Substitutions in a nanobody designed against a TonB C-terminal domain

The target is a bacterial TonB C-terminal domain-containing protein.

Target sequence: MFSDARYDAAYLHNPEPPYPPMSKKMRETGRVTLRVFVLASGSAGKVEIKNSSGFARLDESARTTVLEKWRFVPARRGNENVDAWVNLSVSFNLRS

Starting nanobody, numbered sequentially like the target: EVQLVESGGGLVQAGGSLRLSCVASGITVEDNPIAWYRQPPGNERDWVATIVGDVIIYADSVKGRFTVSRDNAKNTLYLQMNSLEPEDTATYYCWDYFSKIWGQGTLVTVSS

Predicted structure:
Amino acid sequence: MFSDARYDAAYLHNPEPPYPPMSKKMRETGRVTLRVFVLASGSAGKVEIKNSSGFARLDESARTTVLEKWRFVPARRGNENVDAWVNLSVSFNLRS
Amino acid sequence: EVQLVESGGGLVQAGGSLRLSCVASGITVEDNPIAWYRQPPGNERDWVATIVGDVIIYADSVKGRFTVSRDNAKNTLYLQMNSLEPEDTATYYCWDYFSKIWGQGTLVTVSS
Repeated sequence: MFSDARYDAAYLHNPEPPYPPMSKKMRETGRVTLRVFVLASGSAGKVEIKNSSGFARLDESARTTVLEKWRFVPARRGNENVDAWVNLSVSFNLRS
Repeated sequence: EVQLVESGGGLVQAGGSLRLSCVASGITVEDNPIAWYRQPPGNERDWVATIVGDVIIYADSVKGRFTVSRDNAKNTLYLQMNSLEPEDTATYYCWDYFSKIWGQGTLVTVSS
């Protein structure tokens, strides 16, 4: 039995990536999709941009925050935690 | 029905240590995401730590000083608090994320 890594549960307390101030000023918005290599420990080992938001500042805020600050429930094979890739998206909106 | 019962609170000098317990019934601590929260006098409840499966996550303010552990046979969570500071004074609670049940809390007072 295989289950995917989890990242969006409230009990993980993952911080939203900060909205870069210049991006707010320039009214840059968008959605970045990240490919995250989640280690069996629940940490991000690698974070790659799969689909850019169109704005480098937004992409970098999402990438670095996920790499440095996010924790995951790791993927499982049977009763064993395993390393696995997961895709996730971060949206930057000015009027939620 | 789900119950969480905290214990182990008390008065301790700054720099000291204390271990809190949270005994659960109606749920299994191994299967549920459970957290420690604390409420300083006159303030809102603050998140302290979460345990889910084998993953334990700490708030920055307690990282390195507090340790969560689990005894599945006793259906109990522990919070080991070391290097206590007066700012750690609070009522400490367990919270079960699935049932959304709080314990009654246990008071920790750290004197300088």

All structures and outcomes here come from computational prediction, not from measurement.

The first variant carries G53N and I57W in the binder's CDR2. Gly53 has no steady contact, while Ile57 packs on target Leu12 and Arg71. Predicted binding is better than that of the starting design, and this variant becomes the baseline. Asn53 lies against target Val73 and Arg76, its backbone hydrogen-bonding to Arg76 and Asn81. Trp57 covers target Gly42, Ser43 and Arg71 and hydrogen-bonds to the Phe72 backbone. The pose shifts, with binder Tyr37 replacing Trp47 and Tyr97 as hydrogen-bond partner of target His13. Both larger side chains plausibly fill unused surface.

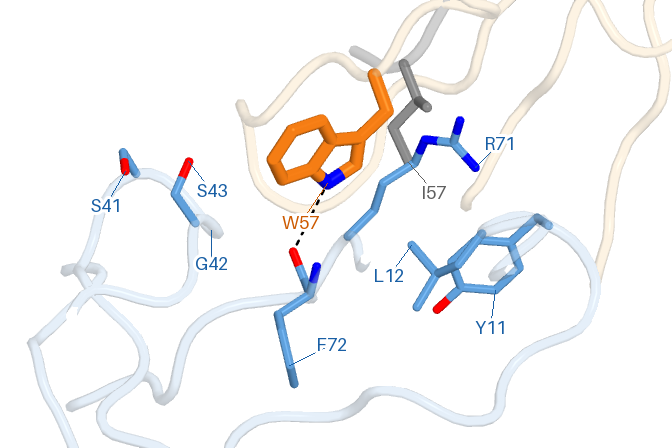
I57W near target Gly42, Ser43, Arg71 and Phe72, with the old side chain gray, the new one orange and target residues blue. Here and below, any dashes link polar atoms that lie close in one sampled model; a bond that most other predictions lack is treated as absent in the text.

N53G removes the side chain lying against target Val73 and Arg76, and Y97I replaces a CDR3 ring that rests on target Tyr11. In the model, this mutant looks like a large step backward. It has no reliable pose. Lost packing at position 53 may contribute, but the two effects cannot be separated.

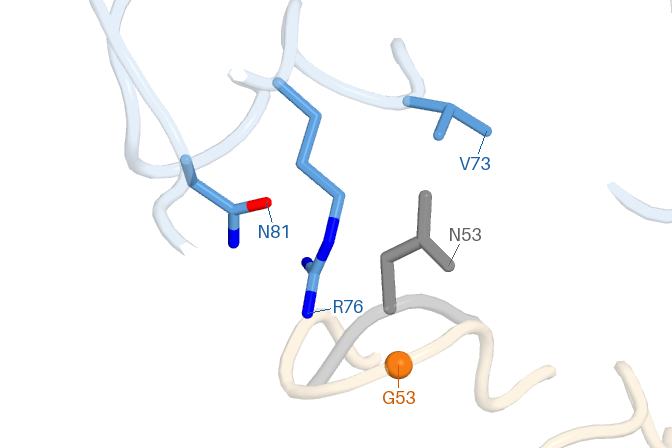
N53G, overlaid on the baseline pose, with target Val73, Arg76 and Asn81.

N53Q lengthens the amide beside target Val73 and Arg76, while Y97M puts a flexible chain in place of the ring on target Tyr11. The pair is predicted to diminish affinity sharply. The binder is not placed with confidence, so contacts cannot show which change is responsible.

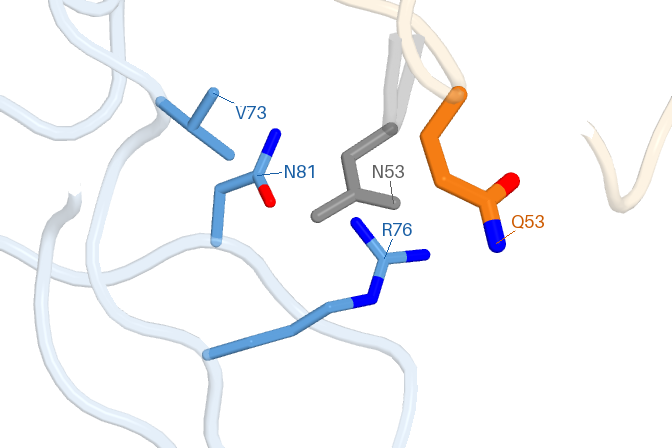
N53Q, superposed on the baseline pose, with target Val73, Arg76 and Asn81.

T50I, N53F, V55P and Y58L all alter CDR2. Thr50 packs on target Tyr11 and hydrogen-bonds to its backbone, Asn53 meets Val73, Arg76 and Asn81, Val55 rests on Ser41 and Pro74, and Tyr58 grazes Arg71. Together they appear to strongly disfavor predicted binding. No dependable complex emerges. Losing the threonine hydroxyl and constraining the loop with proline are both possible causes.

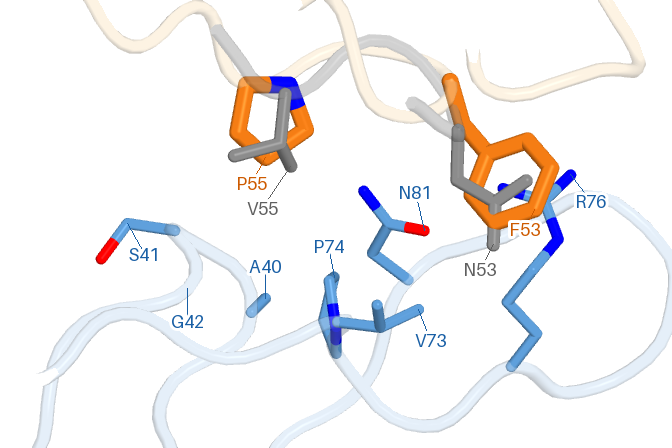
N53F and V55P near target Ser41, Val73, Pro74, Arg76 and Asn81.

N53G and W57I restore the starting residues, giving up side chains that meet target Val73 and Arg76, and Gly42, Ser43 and Arg71, respectively. They come with I56S, at a position without steady contact, and Y97F, on target Tyr11. Computed binding is far worse than the baseline's. The pose is uncertain, and undoing the earlier gain is probably part of the reason.

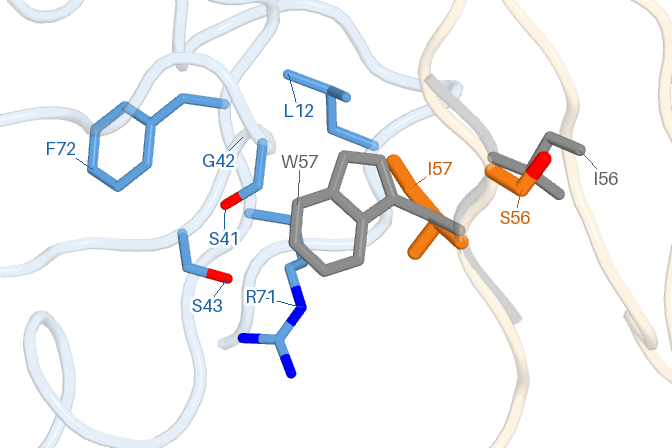
W57I and I56S near target Leu12, Gly42, Ser43, Arg71 and Phe72.

T50I and V52I enlarge neighbors of target Tyr11. Thr50 hydrogen-bonds to its backbone, and Val52 touches both it and target Val73. The modelled mutant looks like a major setback. It finds no convincing placement. Isoleucine cannot supply the threonine's hydrogen bond, and the added bulk may crowd Tyr11.

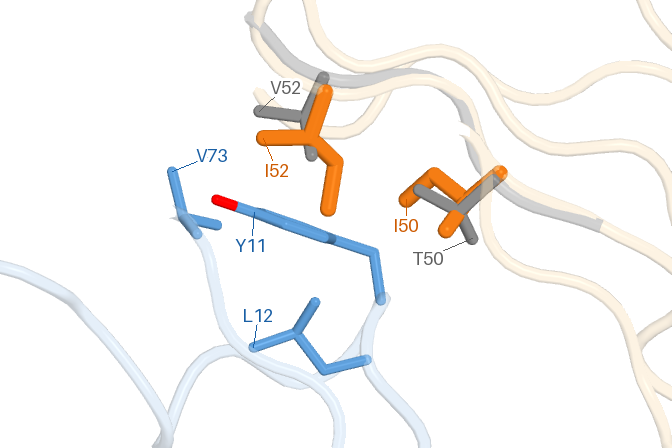
V52I and T50I, laid onto the baseline pose, with target Tyr11, Leu12 and Val73.

T50Y replaces the small residue bonded to the target Tyr11 backbone, and W57Q replaces the indole over target Gly42, Ser43 and Arg71. These substitutions seem to reduce predicted affinity greatly. The model offers no trustworthy pose. Tyrosine may be too long for the threonine's niche, and glutamine lacks tryptophan's broad face.

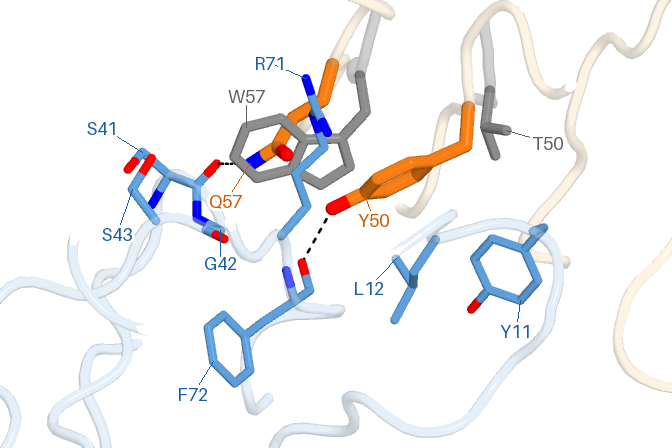
W57Q and T50Y with target Tyr11, Gly42, Ser43, Arg71 and Phe72.

N53W and Y97W put tryptophan where Asn53 meets target Val73, Arg76 and Asn81 and where Tyr97 meets target Tyr11. The combination appears to disfavor modelled binding. Trp97 reaches target Ala10 as well as Tyr11, and Trp53 keeps the packing but loses the backbone hydrogen bonds. Binder Asp54 trades a salt bridge with target Arg76 for a hydrogen bond to Asn81, and Val55 leaves target Ser41. Extra bulk apparently does not compensate for this disturbance of CDR2.

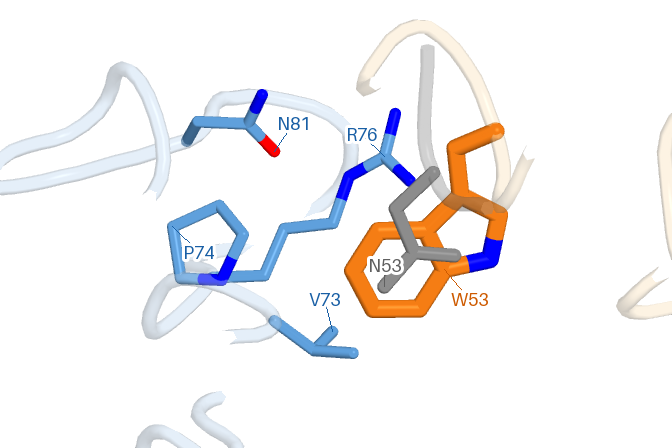
N53W beside target Val73, Pro74, Arg76 and Asn81.

P33A trims a CDR1 residue on target Tyr11, and W57I removes the indole that covers target Gly42, Ser43 and Arg71 and bonds to Phe72. Binding is predicted to be much weaker than the baseline's. Ala33 still touches Tyr11, but Ile57 returns to Leu12 and Arg71 without the hydrogen bond. Binder Tyr37 loses target His13, and Trp47 loses Arg71. This reversal suggests that Trp57 supports the shifted pose, although P33A may also matter.

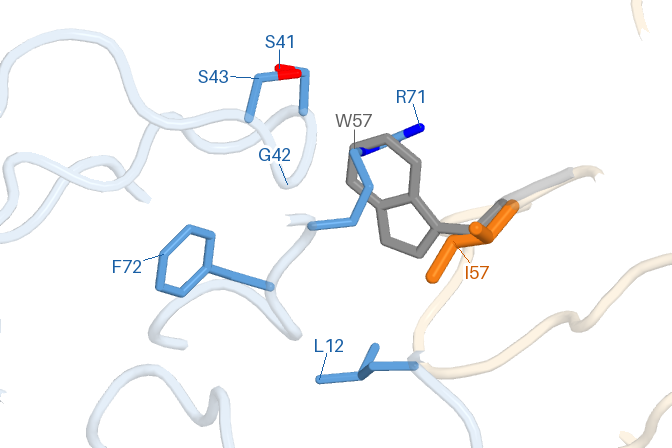
W57I with target Leu12, Gly42, Ser43, Arg71 and Phe72.

N53Q, beside target Val73 and Arg76, is now paired with W95I, at a CDR3 residue that only brushes target Tyr11. This mutant looks like a predicted improvement and becomes the baseline. Gln53 keeps the packing, and its longer side chain hydrogen-bonds to target Asn81 and the Pro74 backbone. Ile95 makes no steady contact. The amide's reach is a plausible explanation, but N53Q fared badly alongside Y97M, so the accompanying substitution evidently matters.

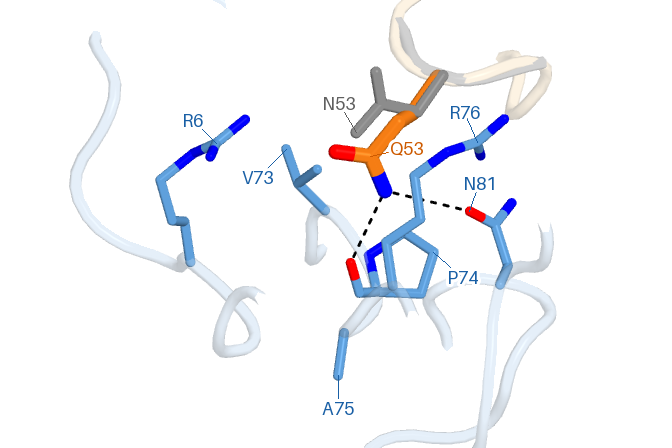
N53Q among target Val73, Pro74, Arg76 and Asn81.

T50S removes a methyl group from the residue packed on and bonded to target Tyr11, and V55P replaces the valine on target Ser41 and Pro74. The pair is expected to weaken affinity severely. No pose is well defined. Serine retains a hydroxyl, so lost packing or a proline-distorted loop may be the cause.

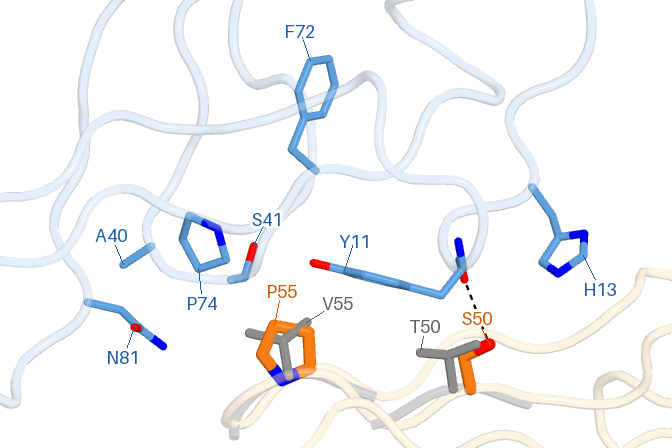
V55P and T50S near target Tyr11, Ser41 and Pro74.

Q53Y replaces the amide bonded to target Pro74 and Asn81, and Y58F removes a hydroxyl from a residue at the fringe of target Arg71. Taken together, they appear highly unfavorable to computed binding. Tyr53 still packs on Val73 and Arg76 but makes none of glutamine's hydrogen bonds, while Phe58 remains marginal. The missing polar contacts are the likelier cause.

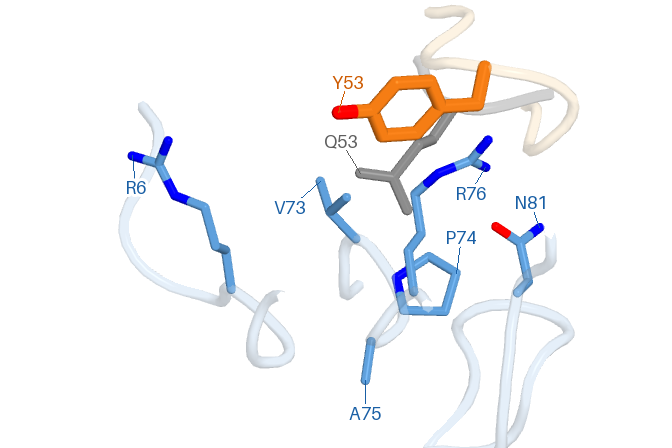
Q53Y with target Val73, Pro74, Arg76 and Asn81.

D54E extends a residue that only lightly touches target Arg76 in this baseline, and Y97N shrinks the one on target Tyr11. Predicted binding is on par with that of the baseline, which is retained. Glu54 has no steady partner, and Asn97 still packs on Tyr11. An aromatic ring at position 97 therefore seems dispensable here.

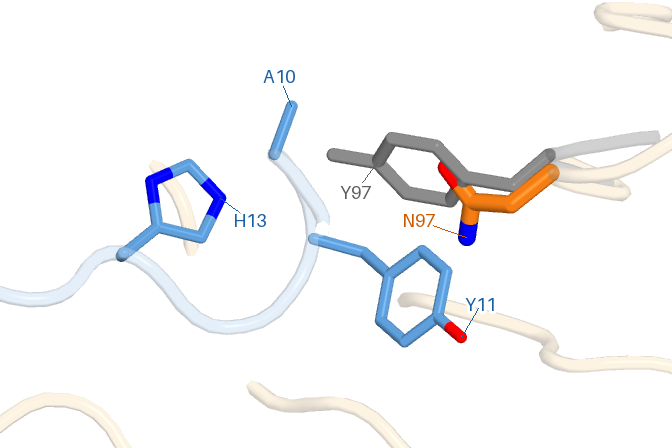
Y97N near target Ala10, Tyr11 and His13.

P33W enlarges the proline on target Tyr11, and Q53H exchanges the amide bonded to target Pro74 and Asn81 for an imidazole. By prediction, the mutant is a long step backward. Its placement is unresolved. Tryptophan may crowd Tyr11, and histidine may not reproduce glutamine's bonding geometry.

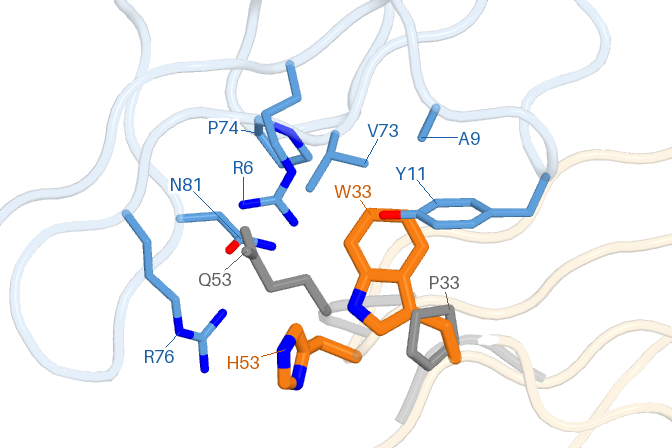
Q53H and P33W, overlaid on the baseline pose, with target Tyr11, Val73, Pro74, Arg76 and Asn81.

W57Y changes the ring that covers target Gly42, Ser43 and Arg71 and bonds to Phe72, while Y97N again alters the contact with target Tyr11. The substitutions seem to cut modelled affinity steeply. No credible pose results. Because Y97N was tolerated alongside D54E, W57Y is the likelier cause, perhaps because tyrosine lacks the indole's shape and NH donor.

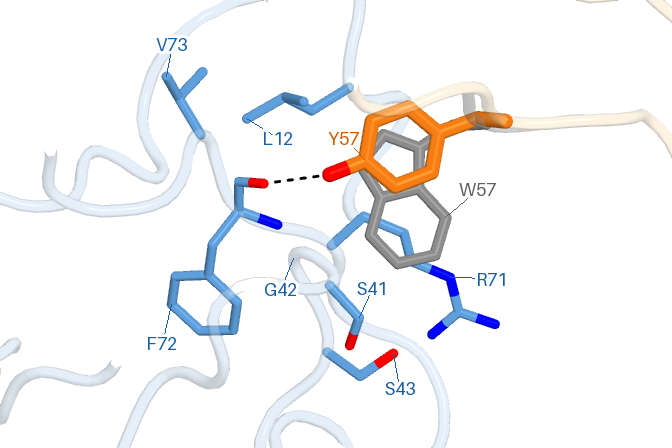
W57Y near target Gly42, Ser43, Arg71 and Phe72.

I56V, I95M, Y97G and F98D are made together. Of the old residues, only Tyr97 has a steady contact, with target Tyr11. The set appears to favor predicted binding and becomes the baseline. Gly97 barely reaches Tyr11, and Val56, Met95 and Asp98 have no steady partners. The contacts do not explain the gain, and no single substitution can be credited.

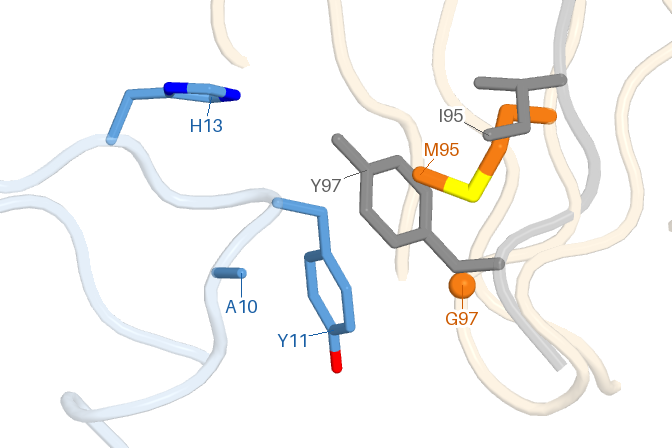
Y97G and I95M near target Ala10, Tyr11 and His13.

This variant is the best overall, with a confidently modelled interface and far better predicted binding than the start. It carries G53Q, I56V, I57W, W95M, Y97G and F98D.

Final sequence: EVQLVESGGGLVQAGGSLRLSCVASGITVEDNPIAWYRQPPGNERDWVATIVQDVVWYADSVKGRFTVSRDNAKNTLYLQMNSLEPEDTATYYCMDGDSKIWGQGTLVTVSS

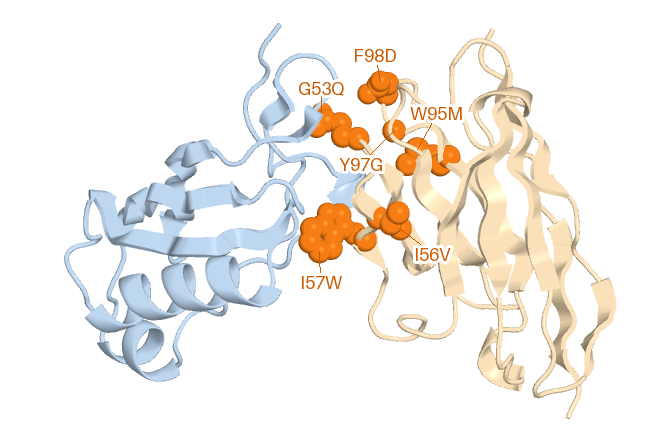
The final complex, with the target pale blue, the binder pale orange and side chains that differ from the start as orange spheres.

The predictions favor an interface carried mainly by CDR2. At binder position 57 they favor tryptophan, spread over target Gly42 and Arg71 and bonded to the Phe72 backbone. At 53 they favor an amide, with glutamine packing on target Val73 and Arg76 while bonding to Pro74 and Asn81. Compact Pro33, Thr50 and Val52 surround the target's helical Tyr11, with Thr50 bonded to its backbone. Framework Tyr37 and Trp47 hold target His13, Val55 rests on target Ser41 and Pro74, and Asp54 forms a salt bridge with target Arg76. CDR3 needs little direct contact, although some variants altering position 97 fare very badly. The predictions argue against replacing Trp57 or Thr50, placing aromatic rings at 53 or proline at 55, and adding bulk at 33 or 52, with the caution that each was tested only alongside other substitutions.